# Reshaping a minibinder against a bacterial cupin

Our starting design was an 80-residue minibinder with one strand and three helices, set against a bacterial Cupin 2 conserved barrel domain-containing protein. Every structure and outcome here came from computation, with nothing measured in an assay.

Target sequence: MVRRRHWIRLDLVLAASELVQRNEEIIKRMRSDGSSRETLADYGAGGNSHRLRFIRRDRDGVPEIHQDIIDVVFIQSGNGTVHFGGEMIGQSNVPGARINDGAQISITAGDVLHIPARMPHAYLTAGNDHISYVLVRMPAFLSN

Starting binder: DEFFRVRLDKGMTAEEMLDKMARFARHLLRNFDRNGREPDPDEFRRILRIFYAAFFANWGRLKGEDGDGEELELLFFRRR

Modelled complex:
């Protein structure tokens, strides 16, 4: 009846102590653009998979936009802003891209965001030390 | 077109945190329903488990309580 070991192992991937350790260790993989990431889990293949990633940014992120993908974002540590909406200028994830207009709001540890498909967004440190988050990326459609 | 944010803080009661989780989950369900298609129940249940685990871990980090896995386990598995 009880499926305790299965749930505990799944939950333990996201335990608070593990997230603290990962936030410290991921600095060792910091890219030249001031970001680092680690895939924590990948729950499938093909077009209906979803991914769990831990991401740290020590500098402003380049704007992104996804066509058929939503992001659910759990801010784990740090402070910054998210710039969202408006119009994407340039290519997603390519230096030089920017978001024209839209809104900016502050983000801090404990925030949980939903970024819908086709919405431009950028994670900005905005002069702070870092912003780190768990990203649950999934298709905008859960089934076909 | 529907950016959404909830904010967890370390001062919340467990009831308040669960209410925010439920509100966020209902928001996501409304966004999925806009495509005229119900989610695959098994896929949605798996995503929901990951989602709630991430909520509990995020809240646990705010509280600074590394050893609260047992309490979170009880809340998460009591449906069985």
């Amino acid at each position: 009846m009880v499926r305790r070991r299965h749930w505990i192992r799944l939950d333990l991937v996201l335990a608070a102590s593990e997230l603290v350790q990962r936030n410290e260790e991921i600095i060792k993989r910091m890219r030249s653009d001031g970001s680092s990431r680690e895939t924590l889990a990948d729950y499938g293949a093909g077009g209906n998979s979803h991914r769990l990633r831990f991401i740290r940014r020590d500098r402003d992120g380049v704007p992104e936009i996804h066509q058929d993908i939503i992001d659910v974002v759990f801010i784990q540590s740090g402070n910054g802003t998210v710039h969202f909406g408006g119009e994407m200028i340039g290519q997603s994830n390519v230096p030089g891209a920017r978001i024209n207009d839209g809104a900016q709001i502050s983000i801090t540890a404990g925030d949980v965001l939903h970024i819908p498909a086709r919405m431009p967004h950028a994670y900005l440190t905005a002069g702070n030390d870092h912003i780190s988050y768990v990203l649950v990326r999934m298709p905008a459609f859960l089934s076909n | 077109d529907e950016f959404f944010r909830v904010r967890l803080d370390k001062g919340m009661t467990a009831e308040e945190m669960l209410d925010k989780m439920a509100r966020f989950a209902r928001h996501l369900l409304r966004n999925f329903d806009r495509n005229g298609r119900e989610p695959d129940p098994d896929e949605f249940r798996r995503i929901l488990r990951i989602f709630y685990a991430a909520f509990f871990a995020n809240w646990g980090r705010l509280k600074g309580e590394d050893g609260d896995g047992e309490e979170l386990e009880l809340l998460f598995f009591r449906r069985r």

The binder's strand paired with the target's backbone at Gly110, Val112 and His114. Just before it, binder Phe3 lay among target Val82, Phe84, Ile105, Leu113, Ile115 and Met119. The first helix covered target Val72 and His114, the second crossed the sheet around target Phe74, and the third reached target Ile8.

Each mutant was built from, and compared with, the best design so far, which we'll call the parent.

## Val6Pro/Phe24Leu/Pro39Glu/Arg80Gln

This mutant was predicted to lose a great deal of affinity, and we kept the parent. It could not be placed reliably on the target. Binder Val6 had formed backbone hydrogen bonds with target Val112, and Phe24 had covered target Val72 and His114. Proline lacks a backbone NH, making it a plausible culprit, but the changes were not separated.

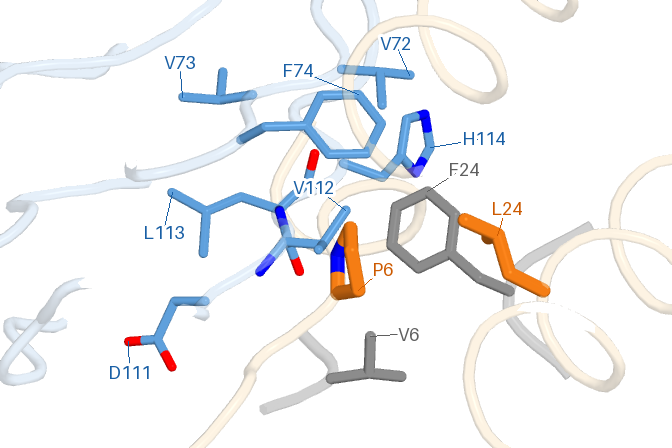
Val6Pro and Phe24Leu, laid onto the parent's pose near target Val72, Val112 and His114, with old side chains gray, new ones orange and target residues blue. Here and below, any dashes link polar atoms that lie close in one sampled model; the discussion ignores those that don't recur across predictions.

## Ala54Met

Ala54Met came out ahead in the prediction and became the parent. From the binder's second helix, alanine had reached only target Phe74, whereas methionine also met target Leu14 and Val134. Its long, flexible, nonpolar side chain probably filled space that alanine had left empty.

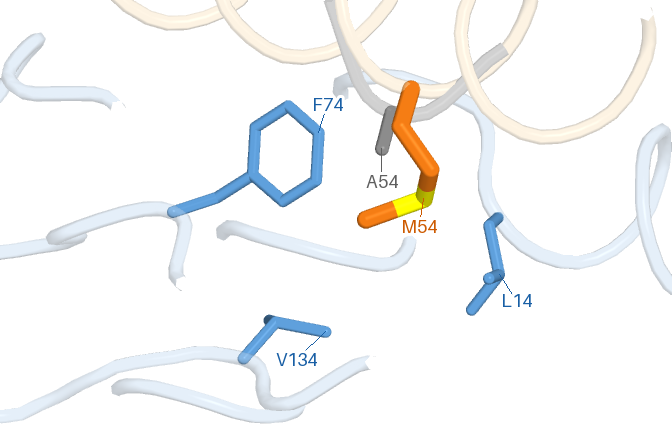
Ala54Met with target Leu14, Phe74 and Val134.

## Leu62His

Relative to the parent, Leu62His made the predicted interaction weaker, and it was dropped. Leucine, late in the second helix, had rested against target Ala109 and Gly110. Histidine found no lasting partner, and the binder moved. A polar ring apparently suited this small nonpolar surface less well.

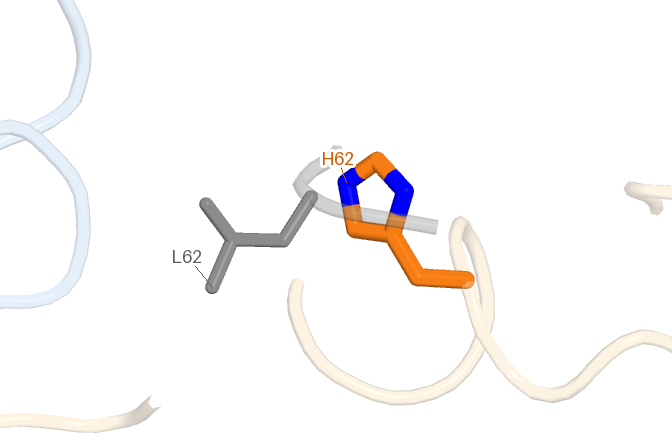
Leu62His, with the old binder laid onto the new pose.

## Asp1Ser/Phe4Leu/Met54Gln/Arg61Lys

Predicted affinity fell after these changes, so the parent stayed. Binder Ser1 gave up aspartate's salt bridge to target Arg118, and Gln54 lost methionine's contact with target Leu14. Leu4 kept the strand pairing, while Lys61 still bonded to the backbone of target Gln76. Either loss might have mattered.

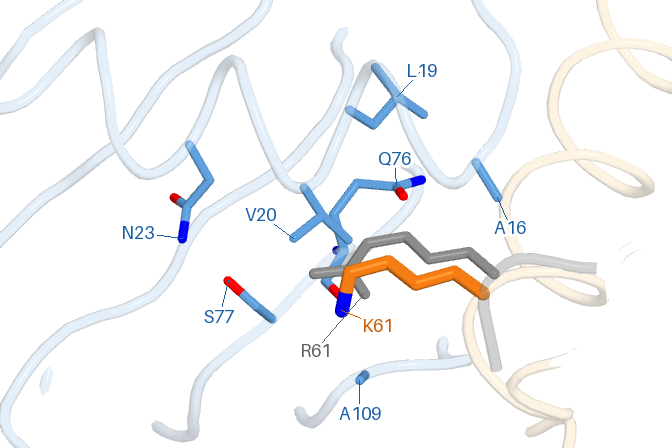
Arg61Lys with target Ala16, Leu19, Val20 and Gln76.

## Arg5Phe

The modelled interaction lost strength with Arg5Phe, and we set it aside. On the binder's strand, arginine had formed a salt bridge with target Asp111 and a hydrogen bond to the backbone of target Ser106. Phenylalanine lay against target Ile105 and Leu113 but could make neither bond, which likely explained the loss.

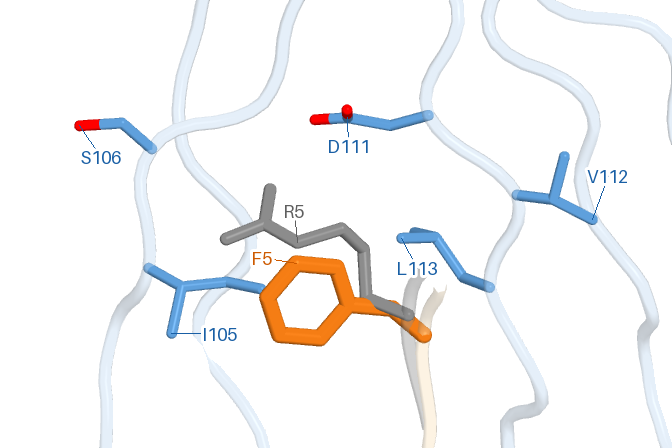
Arg5Phe with target Ile105, Ser106, Asp111 and Leu113.

## Asn35Tyr

The Asn35Tyr mutant kept about the same predicted affinity and was not adopted. Asparagine, in the first helix, had touched target Phe141. Tyrosine added target Ala140 and Leu142, plus a hydrogen bond to the backbone of target Ala117. Those extra contacts gave no clue to why nothing improved.

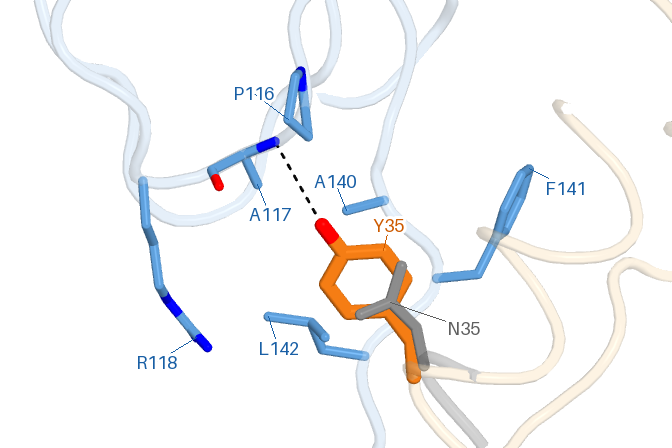
Asn35Tyr with target Ala117, Ala140, Phe141 and Leu142.

## Asn31Tyr

The prediction preferred Asn31Tyr, which became the parent. Asparagine had only grazed target His114 from the first helix. Tyrosine lay against target Ile70, His114 and Pro116 and hydrogen-bonded to the backbone of target Ala117. The binder also resettled, bringing its Phe32 onto target Phe141. A ring with a polar tip seemed well matched to this spot.

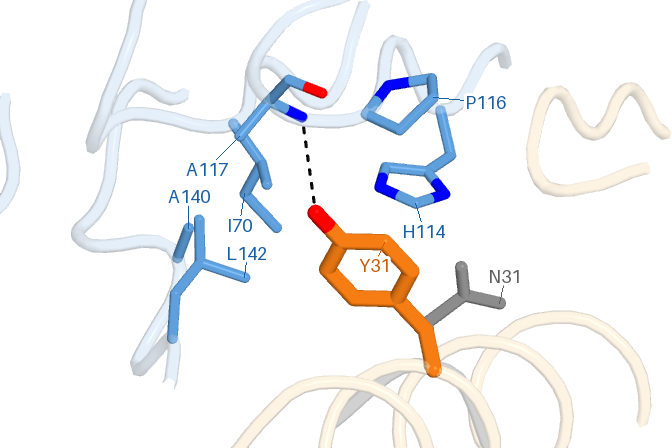
Asn31Tyr with target Ile70, His114, Pro116 and Ala117.

## Ala53Arg

Ala53Arg left the computed interaction neither stronger nor weaker, and the parent stood. Alanine, in the second helix, had brushed target Asp11. Arginine leaned on target Val13 without forming a salt bridge to that aspartate, so its charge apparently went unused.

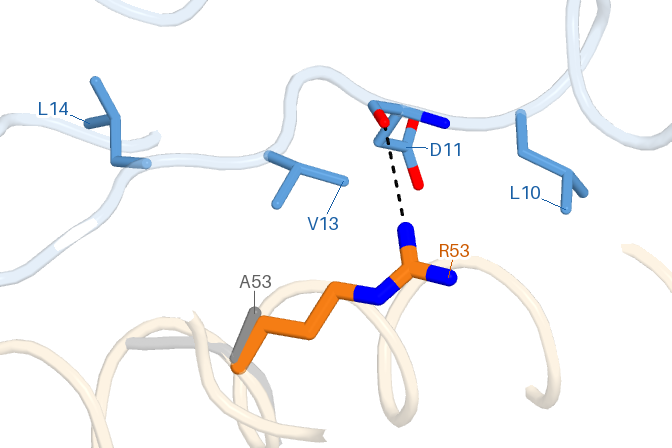
Ala53Arg with target Asp11 and Val13.

## Glu2Gly/Lys20Leu/Glu43Ile/Phe76Ile

Expected affinity was reduced, and we discarded this mutant. Binder Gly2 kept its backbone bond to target His114 but lost target Pro116. Ile43 traded target Phe141 for His50 and Met138, while positions 20 and 76 had little contact either way. As the binder moved, its Phe32 and Pro39 also left target Phe141, which may have contributed.

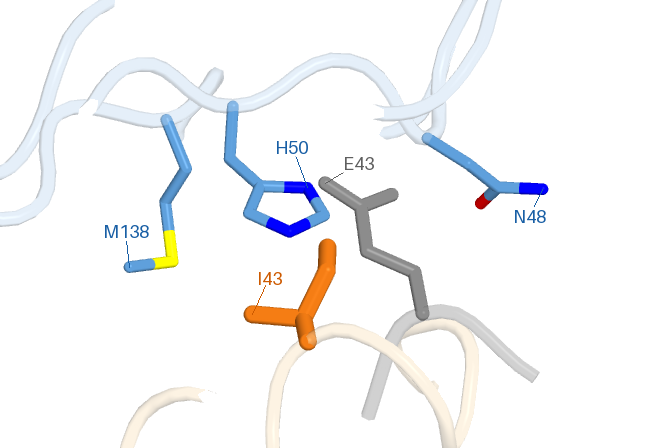
Glu43Ile with target Asn48, His50 and Met138, the old binder laid onto the new pose.

## Ala14Ile

With Ala14Ile the modelled interaction held roughly the parent's strength, and the change was not kept. Neither side chain at this first-helix position engaged the target consistently, so the extra bulk presumably had nothing to grip.

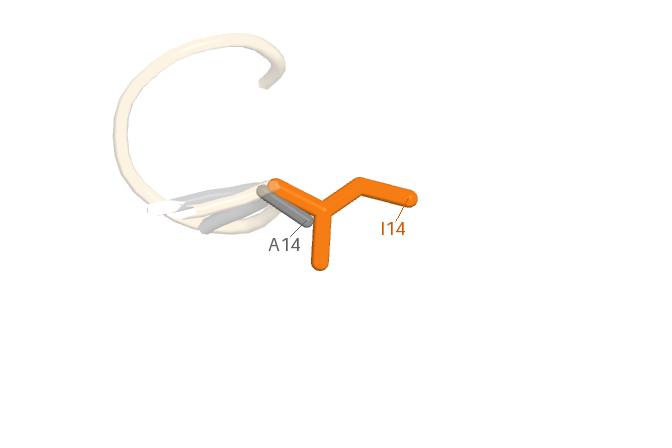
Ala14Ile on the binder.

## Phe3Asn

The Phe3Asn mutant lost much of its predicted affinity and was rejected. Phenylalanine had nestled among target Val82, Phe84, Ile105, Ile115 and Met119. The small, polar asparagine held none of them, the binder moved, and its Glu2 lost the backbone bond to target His114. The ring had probably anchored this end of the strand.

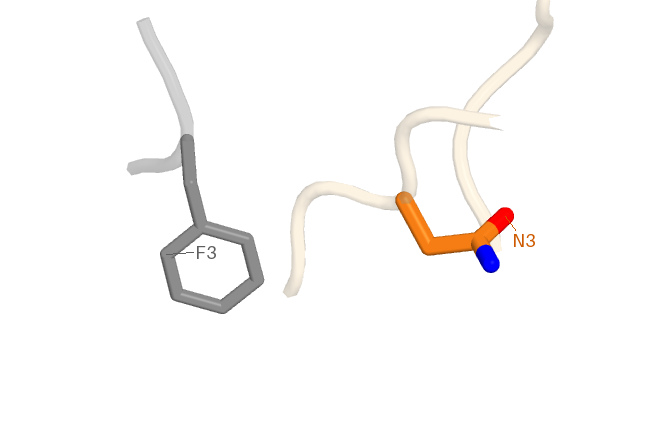
Phe3Asn, with the old binder laid onto the new pose.

## Tyr31Phe

Tyr31Phe fell far behind the parent in the prediction, so tyrosine stayed. No dependable placement emerged. The change removed only the hydroxyl, the likely partner of target Ala117's backbone. Yet the earlier Asn31 designs had docked without that bond, so perhaps a large ring fitted here only when its tip could hydrogen-bond.

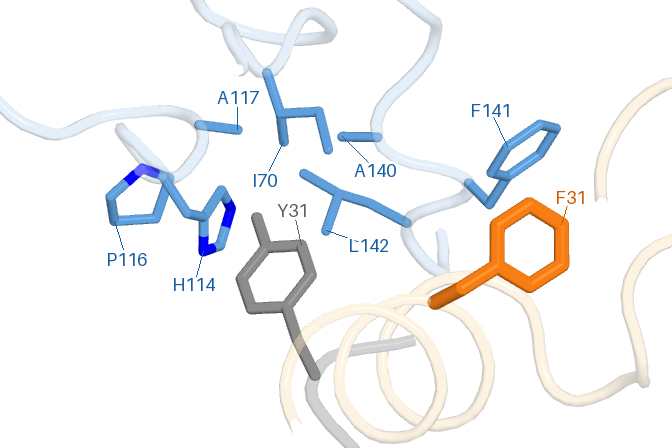
Tyr31Phe, laid onto the parent's pose near target Ile70, His114, Pro116 and Ala117.

## Asn35Val/Phe51Ile/Arg61Gly/Asp66Pro

Together these changes made the predicted interaction neither stronger nor weaker, and we kept the parent. Binder Val35 preserved asparagine's contacts. Ile51 retained target Val72 but lost Phe74, Val136 and Met138. Gly61 gave up the bond to target Gln76, and Pro66 left target Ser17. The binder adjusted its position, but why so many losses cost so little was unclear.

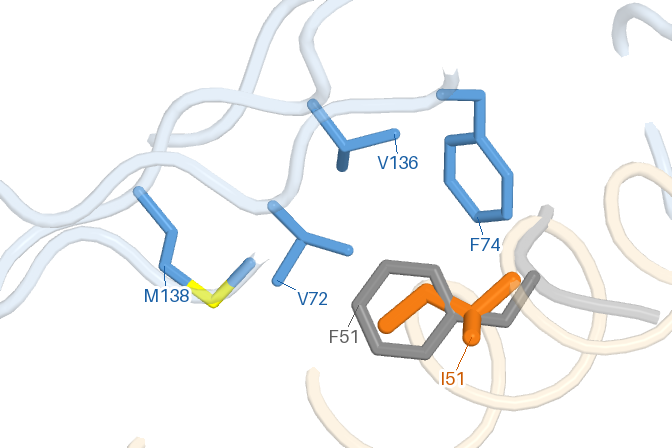
Phe51Ile with target Val72, Phe74, Val136 and Met138.

## Phe4Met/Leu8Ile/Met54Asp/Leu62Ser

Computed affinity dropped sharply, and the parent remained. The mutant had no trustworthy position on the target. Asp54 would have put a charge against target Leu14, Phe74 and Val134, and Ser62 removed the leucine covering target Ala109 and Gly110. Both looked costly, though the strand changes at binder positions 4 and 8 could not be excluded.

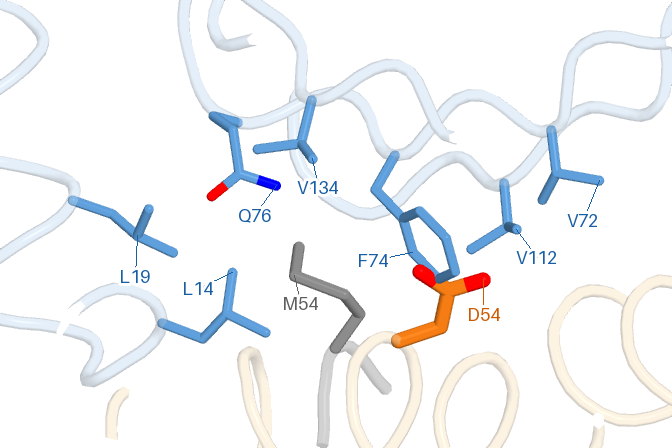
Met54Asp, laid onto the parent's pose near target Leu14, Phe74 and Val134.

## Val6Gly

The modelled interaction lost much of its strength with Val6Gly, which was dropped. Glycine kept the backbone pairing with target Val112 but had no side chain to lay against it. Binder Phe24 and Phe32 also lost contacts. Valine favors strands, so flexible glycine may have loosened this one.

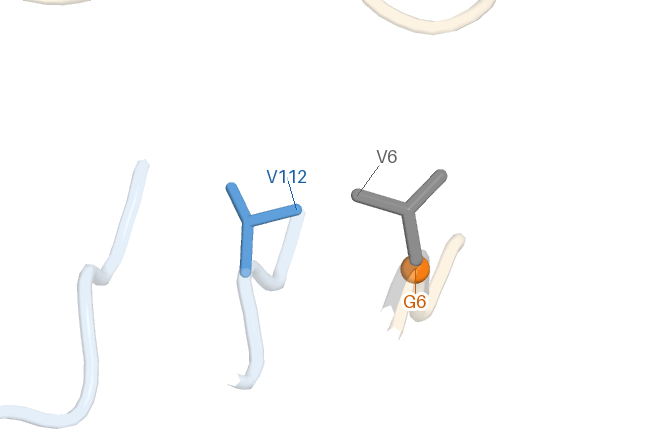
Val6Gly with target Val112.

## Phe3Gln/Tyr31Glu/Glu43Gln/Phe55Leu

This mutant lost heavily in predicted affinity, and we kept the parent. Its placement was too uncertain to read contacts from. It lacked the binder's Phe3 and Tyr31 rings, each already costly to replace alone, and that probably sufficed. Any effect of changing Glu43, beside target Phe141, or Phe55, against target Phe74 and Val112, was hidden.

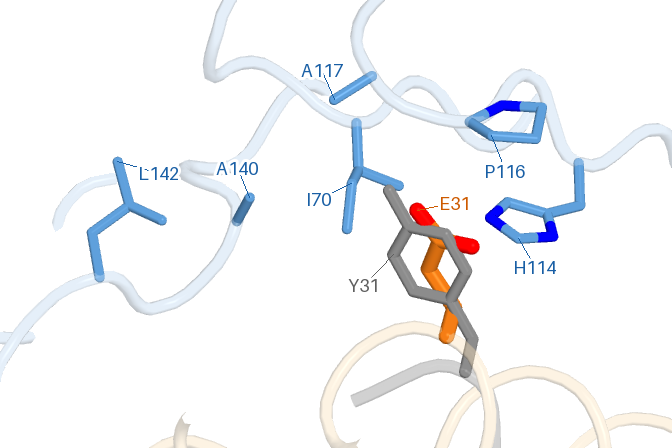
Tyr31Glu with target Ile70, His114, Pro116 and Ala117.

## Phe4Leu/Asp40Pro/Phe51Ile/Asn58Thr

This combination beat the parent in the prediction and replaced it. Binder Pro40, in the loop before the second helix, met target Phe141, which aspartate had not engaged. Leu4 kept the backbone pairing with target His114, and Thr58 kept a hydrogen bond to target Gln76. Ile51 again retained only target Val72. The proline contact offered an explanation, but no change was isolated, so the credit belonged to the set.

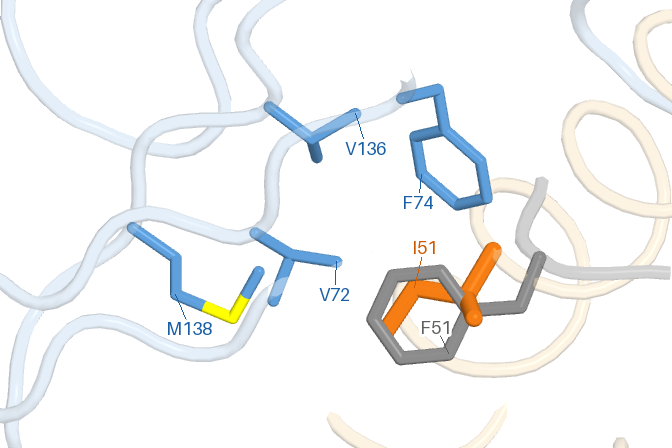
Phe51Ile with target Val72, Phe74, Val136 and Met138.

## Asn35Val

Asn35Val left the predicted interaction about as strong as before and was not carried forward. Asparagine had skimmed target Leu142 and Ser143. Valine sat against the former and made a backbone bond with the latter, while binder Met54 lost target Leu14. As with tyrosine here, added contact brought no clear gain.

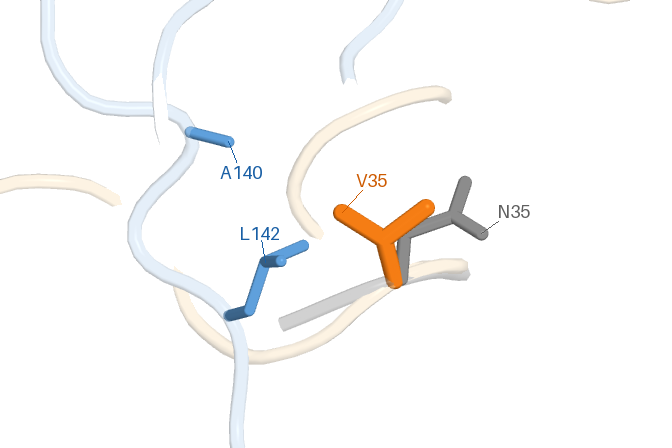
Asn35Val with target Ala140 and Leu142.

## The resulting design

The best design carried Ala54Met, Asn31Tyr and Phe4Leu/Asp40Pro/Phe51Ile/Asn58Thr. It was predicted to bind far better than the start, with a confidently modelled interface.

Final binder: DEFLRVRLDKGMTAEEMLDKMARFARHLLRYFDRNGREPPPDEFRRILRIIYAMFFATWGRLKGEDGDGEELELLFFRRR

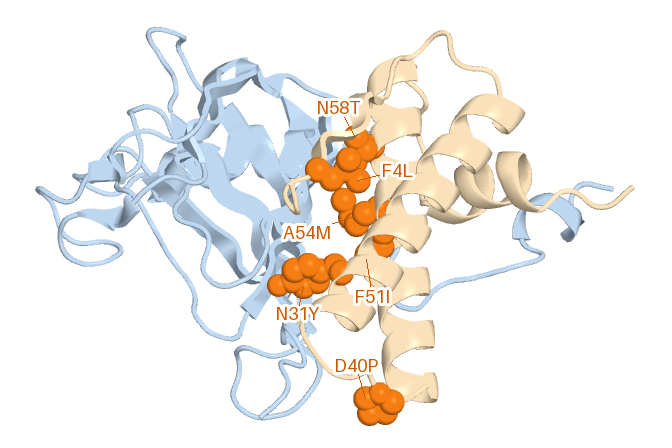
The whole final complex, with the target pale blue, the binder pale orange and side chains that differ from the start as orange spheres.

## What this target wants from a binder

The predictions favored a binder strand paired along target Gly110 to His114. It did best with a large nonpolar anchor, Phe3, in the patch around target Phe84 and Ile115, with Arg5 able to make polar bonds near target Ser106 and Asp111, and with strand-forming Val6.

On the helices, they favored Tyr31, hydroxyl included, reaching toward the backbone of target Ala117. They also favored a long nonpolar side chain, Met54, among target Leu14, Phe74 and Val134, and Leu62 over target Ala109 and Gly110. Binder Phe24 and Phe55 covered the target's sheet too, although neither was tested alone. Leu4, Pro40, Ile51 and Thr58 were supported only as a group, while positions 14, 35 and 53 tolerated what was tried.

The predictions argued against a polar residue at binder position 3, phenylalanine at 5 or 31, glycine at 6 and histidine at 62. Less directly, they discouraged proline at 6 and polar or charged side chains at 54. Extra contacts alone did not guarantee better predicted binding: the clearest single gains came where a larger side chain matched the chemistry of the target surface it reached.